# Reviewing a nanobody against Cmr5

The target was Cmr5, a type III-B CRISPR module-associated protein from an unclassified Candidatus Bathyarchaeota archaeon. Its site combined helices with neighbouring loops.

Target sequence, possibly a single domain: MKVEELLRDRGLAGFGDSLVNFLYSLAATRRYGRPMGLKVGNKALAEAVRRSKLRELLPRRVDRKTMGDYAEALIAYAWLRGFVTTDSCVEILAGDIDNPIDAFTNLLKTVMEALKGYEGEDC

Starting binder, a 115-residue nanobody: QLQLVESGGGLVQAGGSMRLSCAASRNSGIVEMGWHRQAPGKQRELVAKIDLGLIRYADSVKGRFTISRDNTKNTVYLQMNSLKVEDTAVYYCAAGLRYSRPAYWGQGTQVTVSS

Co-folded model of the target and the binder:
């Protein structure tokens, strides 16, 4: 799987939008001990894309929304394939719950690392 | 238990076309389906796969082969056009579940391309 191809199926980004907001809300709910609804915006996701170096794997001149869509699609792919779990994602996000840029940067780094081994299976 | 049944192989002249089918006995847990091939004396190689709606082809078949999936029949197809003698191989259907490389394989179907 090549990261640049993730938006060829727009369903991954759409599912990923719902997934990341659920994971973020669940992380906050667990961290603060009360029900919380949160949403992560494209600005925070785009910055996480840059800081995680995911940006280096993306096409040139993608805008902030498209960078966010790639992040959502990548997290969705890894989650749907089982390379990360709800609990592992929530643990990462909860570690930096008050700084969504840091939280999602760390989540993207974890997802990218988990996917490296899979892509190397066809030597 | 997941079973994969291939059909559609045989003999074809170079330049011809052939369609392979692979039916899965169940749909539960399948996230990836595709085709691999093994020519005599060579290692098995990926031909084409569908992975959560994402399609990937080996470079040697791009533009000539098309993979598609019919989820209502749990079936994946490989349309092979402009066939070359180099495409001669046993073609295997493969399926992967979550967390895994393809773990389920069909028995294979011979495709022979004559000049």
């Amino acid at each position: 799987m090549k990261v640049e191809e993730l938006l060829r199926d727009r369903g991954l980004a759409g599912f990923g939008d719902s997934l990341v907001n659920f994971l973020y809300s669940l992380a906050a709910t667990r961290r603060y001990g009360r029900p919380m609804g949160l949403k992560v915006g494209n600005k925070a996701l785009a910055e996480a894309v840059r800081r995680s170096k995911l940006r280096e794997l993306l096409p040139r001149r993608v805008d902030r929304k498209t960078m966010g869509d790639y992040a959502e699609a990548l997290i969705a792919y890894a989650w749907l394939r089982g390379f990360v779990t709800t609990d592992s994602c929530v643990e990462i996000l909860a570690g930096d719950i008050d700084n969504p840029i840091d939280a999602f940067t760390n989540l993207l780094k974890t997802v990218m690392e988990a996917l490296k081994g899979y892509e190397g299976e066809d030597c | 238990q997941l079973q994969l049944v291939e059909s559609g192989g045989g003999l074809v002249q170079a330049g011809g076309s052939m369609r392979l089918s692979c039916a899965a006995s169940r749909n539960s847990g399948i996230v990836e389906m595709g085709w691999h091939r093994q020519a005599p004396g060579k290692q098995r190689e990926l031909v084409a796969k569908i992975d959560l709606g994402l399609i990937r082809y080996a470079d040697s078949v791009k533009g000539r082969f098309t993979i598609s999936r019919d989820n209502t029949k749990n079936t994946v197809y490989l349309q092979m056009n402009s066939l070359k003698v180099e495409d001669t191989a046993v073609y295997y259907c493969a399926a992967g579940l979550r967390y895994s490389r393809p773990a389920y394989w069909g028995q294979g179907t011979q495709v022979t391309v004559s000049s």

Numbering runs sequentially along each chain, not by an antibody scheme. The binder initially met target Tyr77, Leu80, Arg81 and their surroundings through its three binding loops, CDR1 to CDR3. Nothing here was made or tested; all structures and outcomes were computed.

## 1. L52V/G96I/Y99G/S100G

Binder Leu52 touched target Tyr77, Leu80 and Arg81, while binder Tyr99 and Ser100 hydrogen-bonded to that arginine and Gly96 had no steady partner. Once L52V/G96I/Y99G/S100G was made, the predicted interaction strengthened, and this became the running best. Val52 kept the packing, Gly99 kept its backbone bond, and Ile96 reached target Cys123. No mutation could be credited alone.

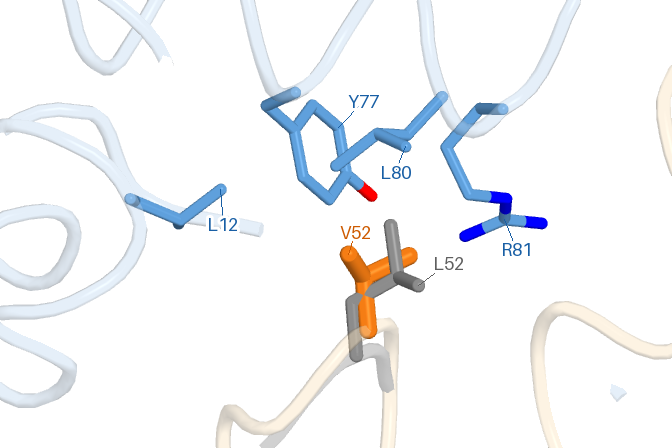
L52V, with the old side chain gray, the new one orange, and target Leu12, Tyr77, Leu80 and Arg81 blue. Only one of the repeated predictions is pictured each time, with dashes for its possible hydrogen bonds; the description keeps to bonds found in a majority of the models.

## 2. G53A/I96V/R98G/R101Y

Binder Arg98 hydrogen-bonded to the target's Trp79 and Leu80 backbone; Gly53, Ile96 and Arg101 lay by target Asp9, Cys123 and Tyr118, respectively. With G53A/I96V/R98G/R101Y, the binder was predicted to hold less firmly. Ala53 met target Tyr77, but the pose shifted and Arg98's bonds disappeared, possibly contributing to the loss.

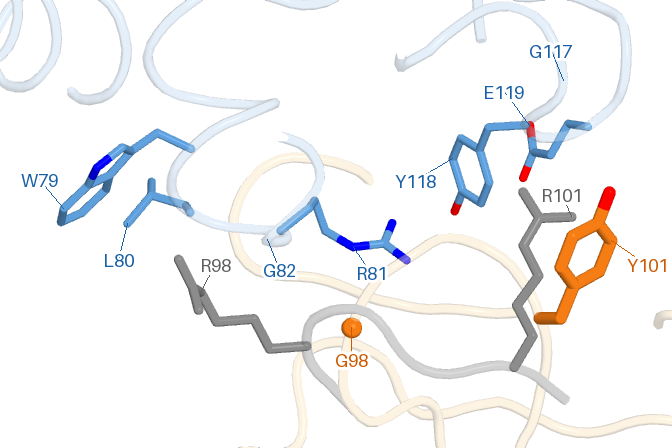
R98G and R101Y with target Trp79, Leu80 and Tyr118.

## 3. R101N

Binder Arg101 rested against target Tyr118. R101N left predicted affinity about level with the running best. Asn101 found no lasting partner, suggesting that the contact was dispensable.

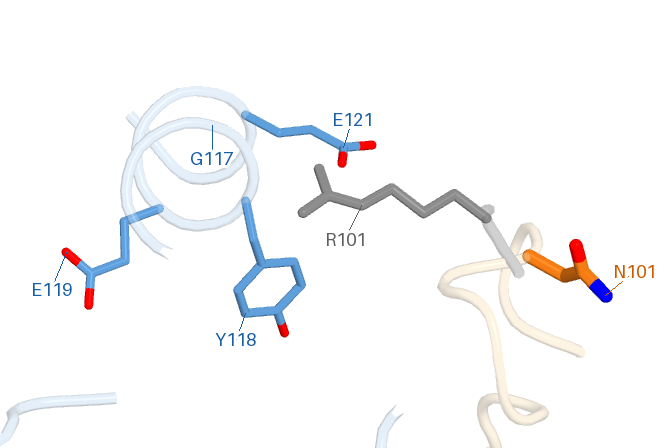
R101N with target Tyr118 and Glu121.

## 4. V31F

Binder Val31, in CDR1, packed against target Arg81. The computed verdict on V31F was weaker binding. Phe31 touched target Leu80 instead, so the ring probably fitted poorly beside the arginine.

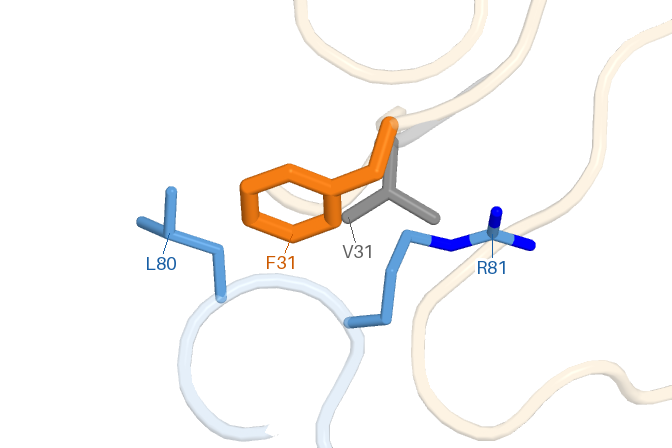
V31F with target Leu80 and Arg81.

## 5. E32V

Binder Glu32 formed a salt bridge with target Arg81, hydrogen-bonded to Tyr118 and touched Cys123. Once E32V was made, the modelled interaction strengthened, giving a new running best. Val32 packed against target Arg81 and Cys123. Glutamate's polar bonds may not have repaid the cost of shedding its water.

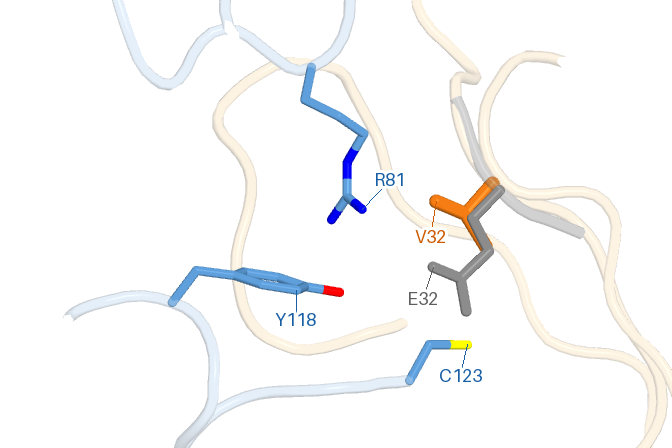
E32V with target Arg81, Tyr118 and Cys123.

## 6. D51L

Binder Asp51, in CDR2, hydrogen-bonded to target Tyr77 and paired with Arg81's charge. With D51L, the binder was expected to hold far less firmly. No reliable pose emerged, plausibly because leucine could supply neither polar interaction.

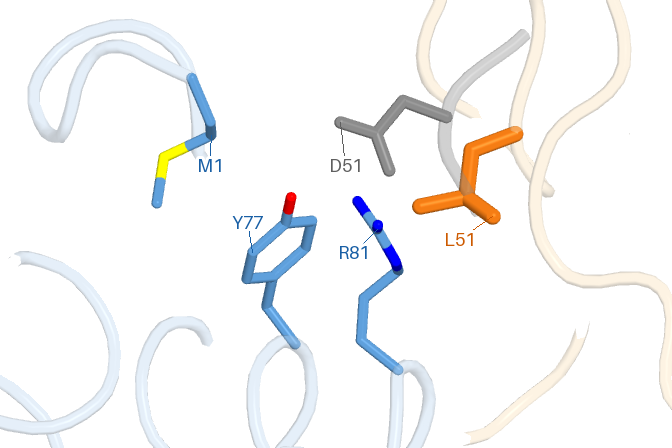
D51L laid onto the earlier design's pose, with target Tyr77 and Arg81.

## 7. G29D

Binder Gly29, in CDR1, made no stable target contact. G29D produced roughly equal predicted affinity and was not kept. Aspartate also went unpartnered, which probably explained the indifference.

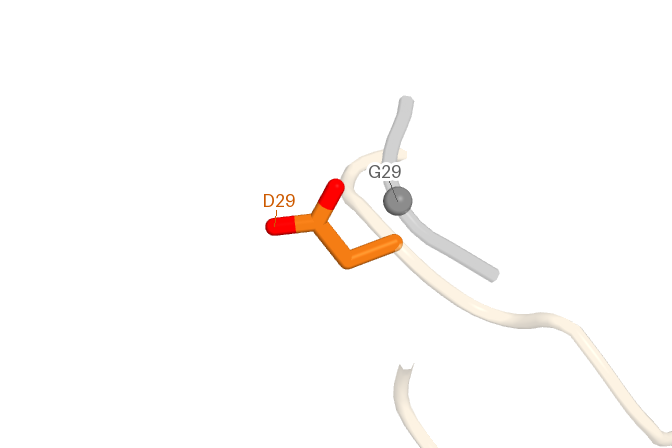
G29D, with no target residue close enough to draw.

## 8. G29D/L54I/P102T

Binder Leu54 touched target Leu6 and Tyr77; binder Gly29 and Pro102 lacked steady contacts. The verdict on G29D/L54I/P102T was improved predicted binding, and all three were carried forward.

Ile54 settled against target Asp9 and Leu12, while the other new residues remained unengaged. Binder Gly100 gained a backbone bond to target Arg81, and binder Arg101 reached target Phe83 and the Ala114 backbone. Since G29D alone had been neutral, L54I or P102T probably mattered more.

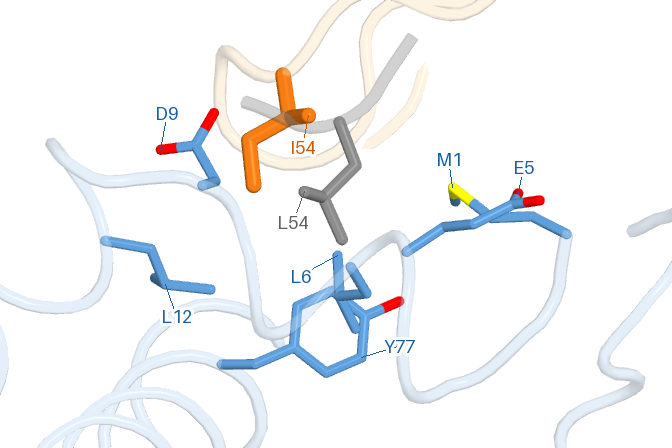
L54I with target Leu6, Asp9, Leu12 and Tyr77.

## 9. I96V/L97E/G100K

In CDR3, Ile96 grazed target Arg81, Gly100 bonded to it, and Leu97 had no regular partner. Once I96V/L97E/G100K was made, the predicted interaction was about the same, and the running best stood. Val96 met target Asp122 and Cys123. Lys100 retained the bond, presumably because it used the backbone.

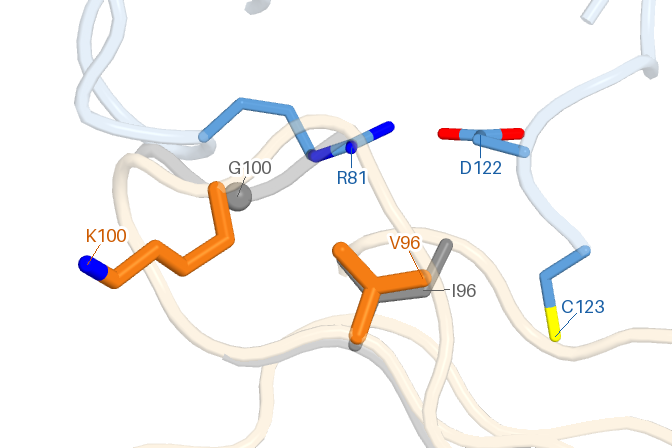
I96V and G100K with target Arg81, Asp122 and Cys123.

## 10. R56Y/I96T/L97E/G100Y

Binder Arg56 brushed target Met1, Glu5 and Asp122; of the three CDR3 residues, only Gly100 bonded to the target. With R56Y/I96T/L97E/G100Y, the modelled binder held about as firmly. Tyr100 preserved that bond, while Tyr56 and Thr96 made only glancing contacts, suggesting tolerant positions.

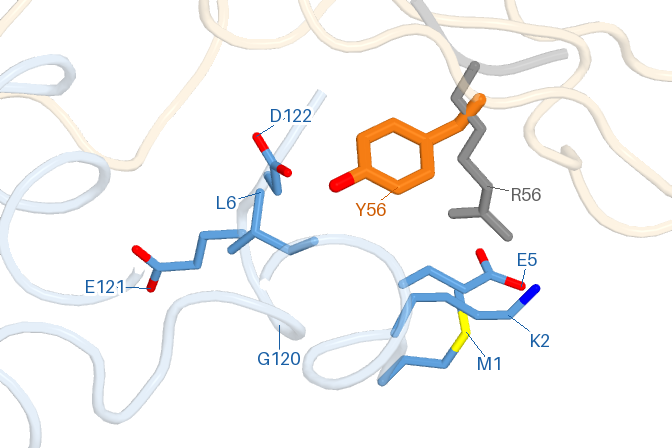
R56Y with target Met1, Glu5, Leu6 and Asp122.

## 11. G99P

Binder Gly99 shared a backbone hydrogen bond with target Arg81. G99P brought a loss of predicted affinity. Pro99 touched target Gly82, but that bond vanished, as did binder Arg98's bond to target Leu80. Proline's rigid ring and missing amide hydrogen were likely responsible.

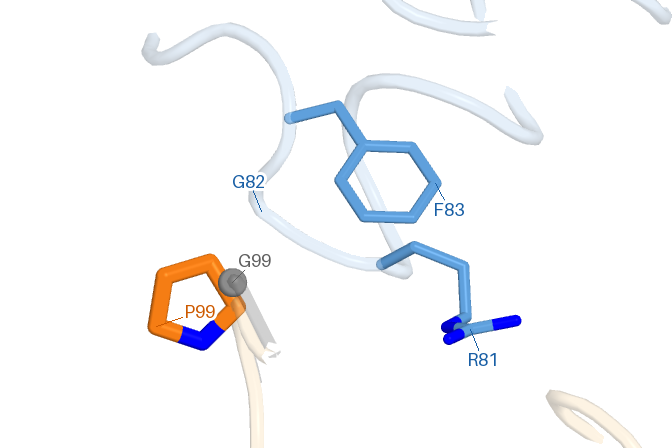
G99P with target Arg81, Gly82 and Phe83.

## 12. I54D

Binder Ile54 lay against target Asp9 and Leu12. The computed verdict on I54D was far weaker binding. Asp54 touched target Met1 and formed a salt bridge with Arg8, but sat near Glu5. Charge repulsion and lost hydrophobic packing probably outweighed the bridge.

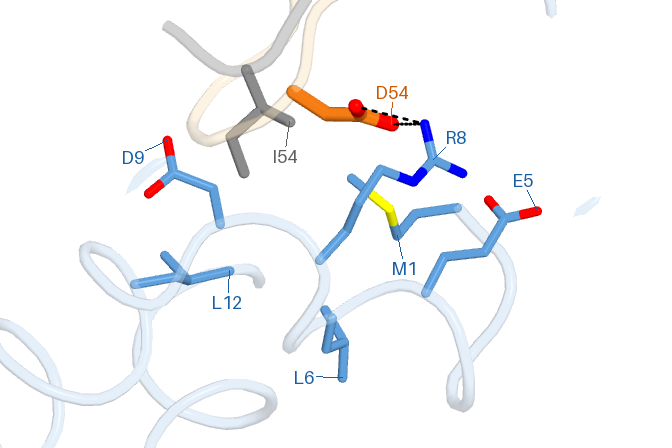
I54D with target Glu5, Arg8, Asp9 and Leu12.

## 13. R98Y

Binder Arg98 bonded to the target's Leu80 backbone and touched Gly82. Once R98Y was made, the predicted interaction was roughly preserved, leaving the running best unchanged. Tyr98 lay across target Leu80, Arg81 and Gly82, perhaps offsetting the missing bond with packing.

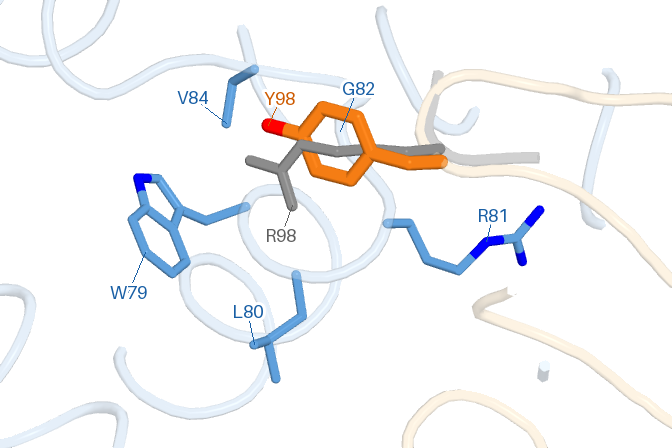
R98Y with target Leu80, Arg81 and Gly82.

## 14. V52D/I54Y/R56L

Binder Val52 contacted target Tyr77, Leu80 and Arg81, binder Ile54 met target Asp9 and Leu12, and binder Arg56 was peripheral. With V52D/I54Y/R56L, the predicted hold was far weaker. The binder could not be placed reliably. Burying a charge at position 52 was one possible cause.

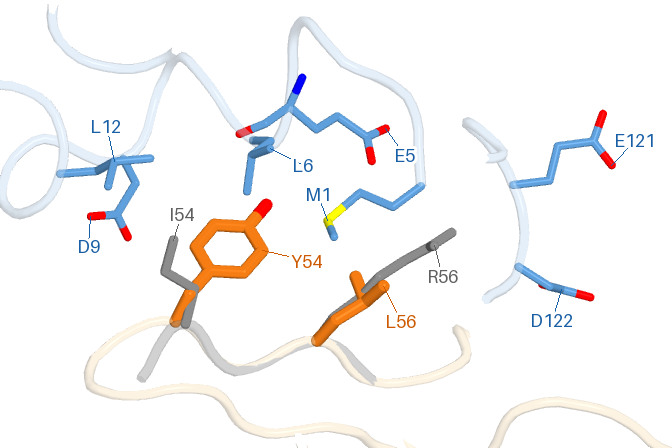
I54Y and R56L laid onto the earlier design's pose, with target Glu5, Asp9 and Leu12.

## 15. K49W/D51I/R56H/R98Y

Binder Lys49 and Arg56 only skimmed the target, whereas Asp51 engaged target Tyr77 and Arg81, and binder Arg98 bonded to target Leu80. K49W/D51I/R56H/R98Y caused a large predicted affinity loss. No dependable pose was found. Given D51L, removing Asp51 was the leading suspect, though it was not isolated here.

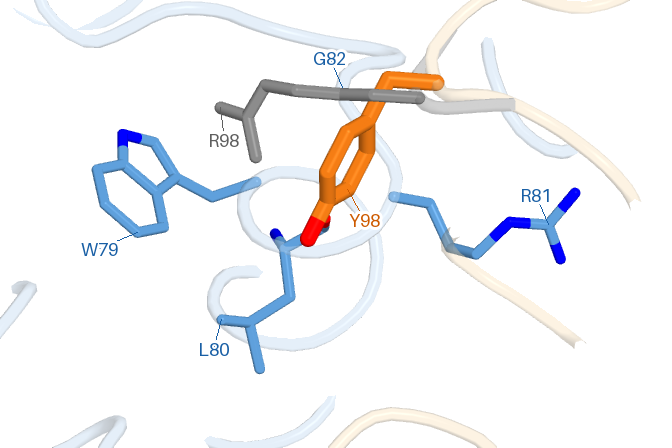
R98Y laid onto the earlier design's pose, with target Leu80, Arg81 and Gly82.

## 16. V31K/V32F/R98Q/G99Y

Binder Val31, Val32 and Gly99 all contacted target Arg81, and binder Arg98 engaged its neighbours. The modelled verdict on V31K/V32F/R98Q/G99Y was much worse binding. The pose was too uncertain to interpret, although added bulk and positive charge near target Arg81 may have hurt.

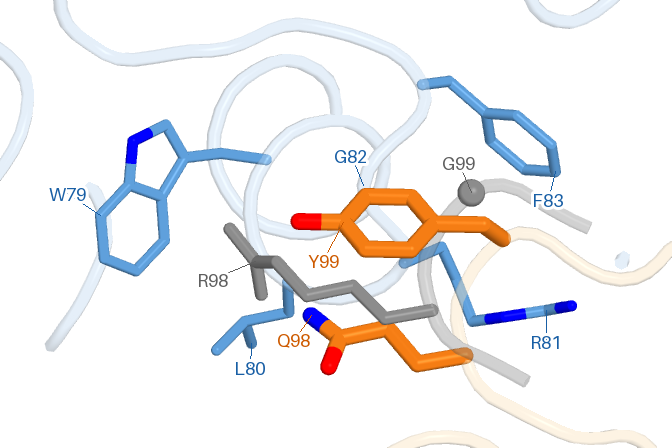
G99Y and R98Q with target Leu80, Arg81 and Gly82.

## 17. K49R/I54F/R98I

Binder Lys49 grazed the target, Ile54 packed against target Asp9 and Leu12, and binder Arg98 bonded to target Leu80. Once K49R/I54F/R98I was made, the predicted interaction weakened. Arg49 bonded to the target's Gly120 and Glu121 backbone and Phe54 added target Met1, but Ile98 lost the Leu80 bond. That loss, without tyrosine's broader packing, may have contributed.

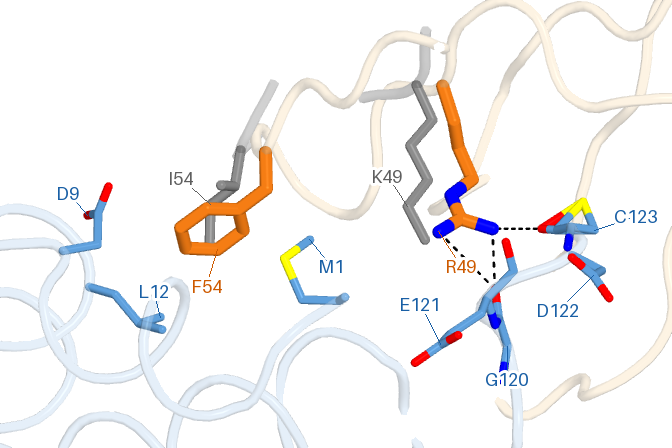
K49R and I54F with target Met1, Leu12, Gly120 and Glu121.

## 18. V31E/V52F/G100I

Binder Val31, Val52 and Gly100 each contacted target Arg81. With V31E/V52F/G100I, the binder was predicted to hold far less firmly. No trustworthy pose resulted; phenylalanine may have crowded position 52, but the effects could not be separated.

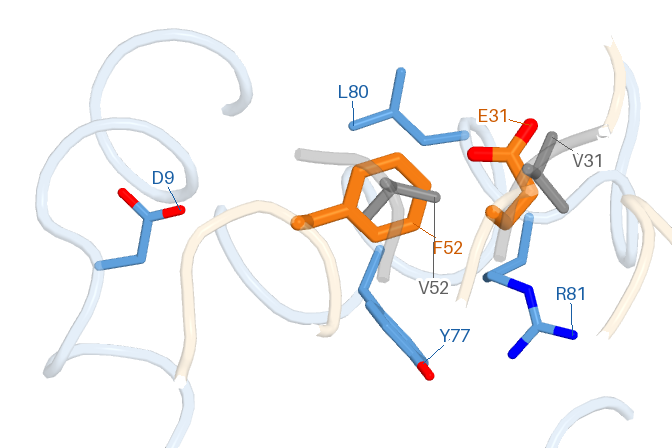
V52F and V31E with target Tyr77, Leu80 and Arg81.

## 19. V32W/G99Y/G100R

Binder Val32 packed against target Arg81, and both glycines bonded to it. V32W/G99Y/G100R lowered predicted affinity. Tyr99 kept its backbone bond, but Trp32 touched target Cys123 instead and Arg100 lost its bond. Binder Arg56 also approached target Arg8, so repulsion may have compounded a looser grip on target Arg81.

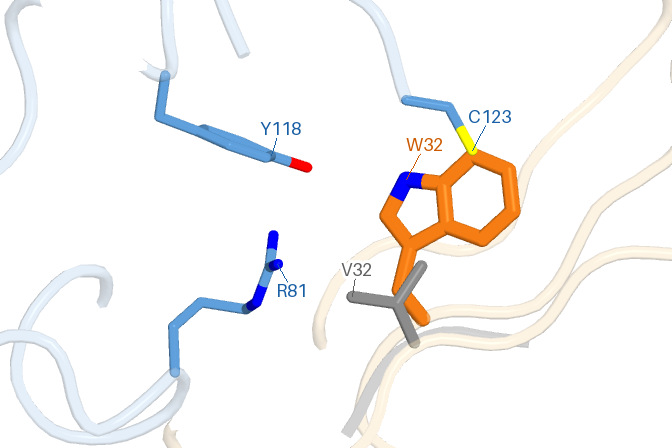
V32W with target Arg81, Tyr118 and Cys123.

## The overall best and its lessons

Variant 8 was the overall best, carrying G29D/E32V/L52V/L54I/G96I/Y99G/S100G/P102T. It was predicted to bind far better than the start, with a confidently modelled interface.

Its sequence: QLQLVESGGGLVQAGGSMRLSCAASRNSDIVVMGWHRQAPGKQRELVAKIDVGIIRYADSVKGRFTISRDNTKNTVYLQMNSLKVEDTAVYYCAAILRGGRTAYWGQGTQVTVSS

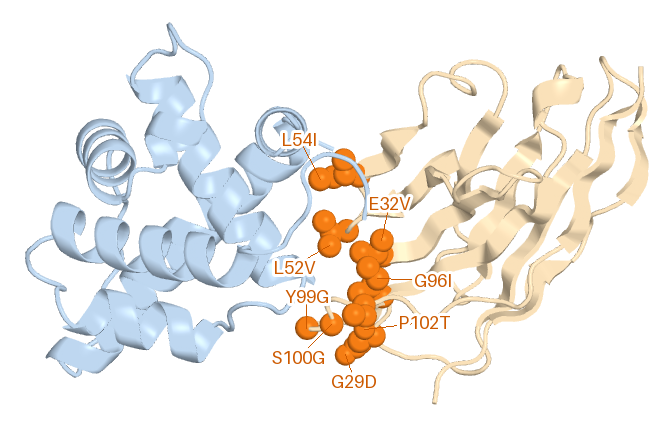
The final complex, with the target pale blue, the binder pale orange and side chains differing from the start as orange spheres.

The predictions favored a binder that surrounded target Arg81. Binder Asp51 supplied the countercharge and a hydrogen bond to target Tyr77, while compact valines at binder positions 31, 32 and 52 supplied packing. Binder position 54 suited an aliphatic side chain, such as isoleucine against target Asp9 and Leu12.

In CDR3, the predictions favored arginine or tyrosine at 98 and a backbone able to hydrogen-bond at 99 and 100, where glycine sufficed. Binder positions 29, 56, 96, 97 and 101 tolerated some substitutions, although 101 was changed only before it reached target Phe83.

The clearest things to avoid in the binder were a hydrophobic replacement for Asp51, an acid at 32 or 54, a bulky ring at 31 and proline at 99. Combined mutations also argued, less directly, against an acid or a large ring at 52.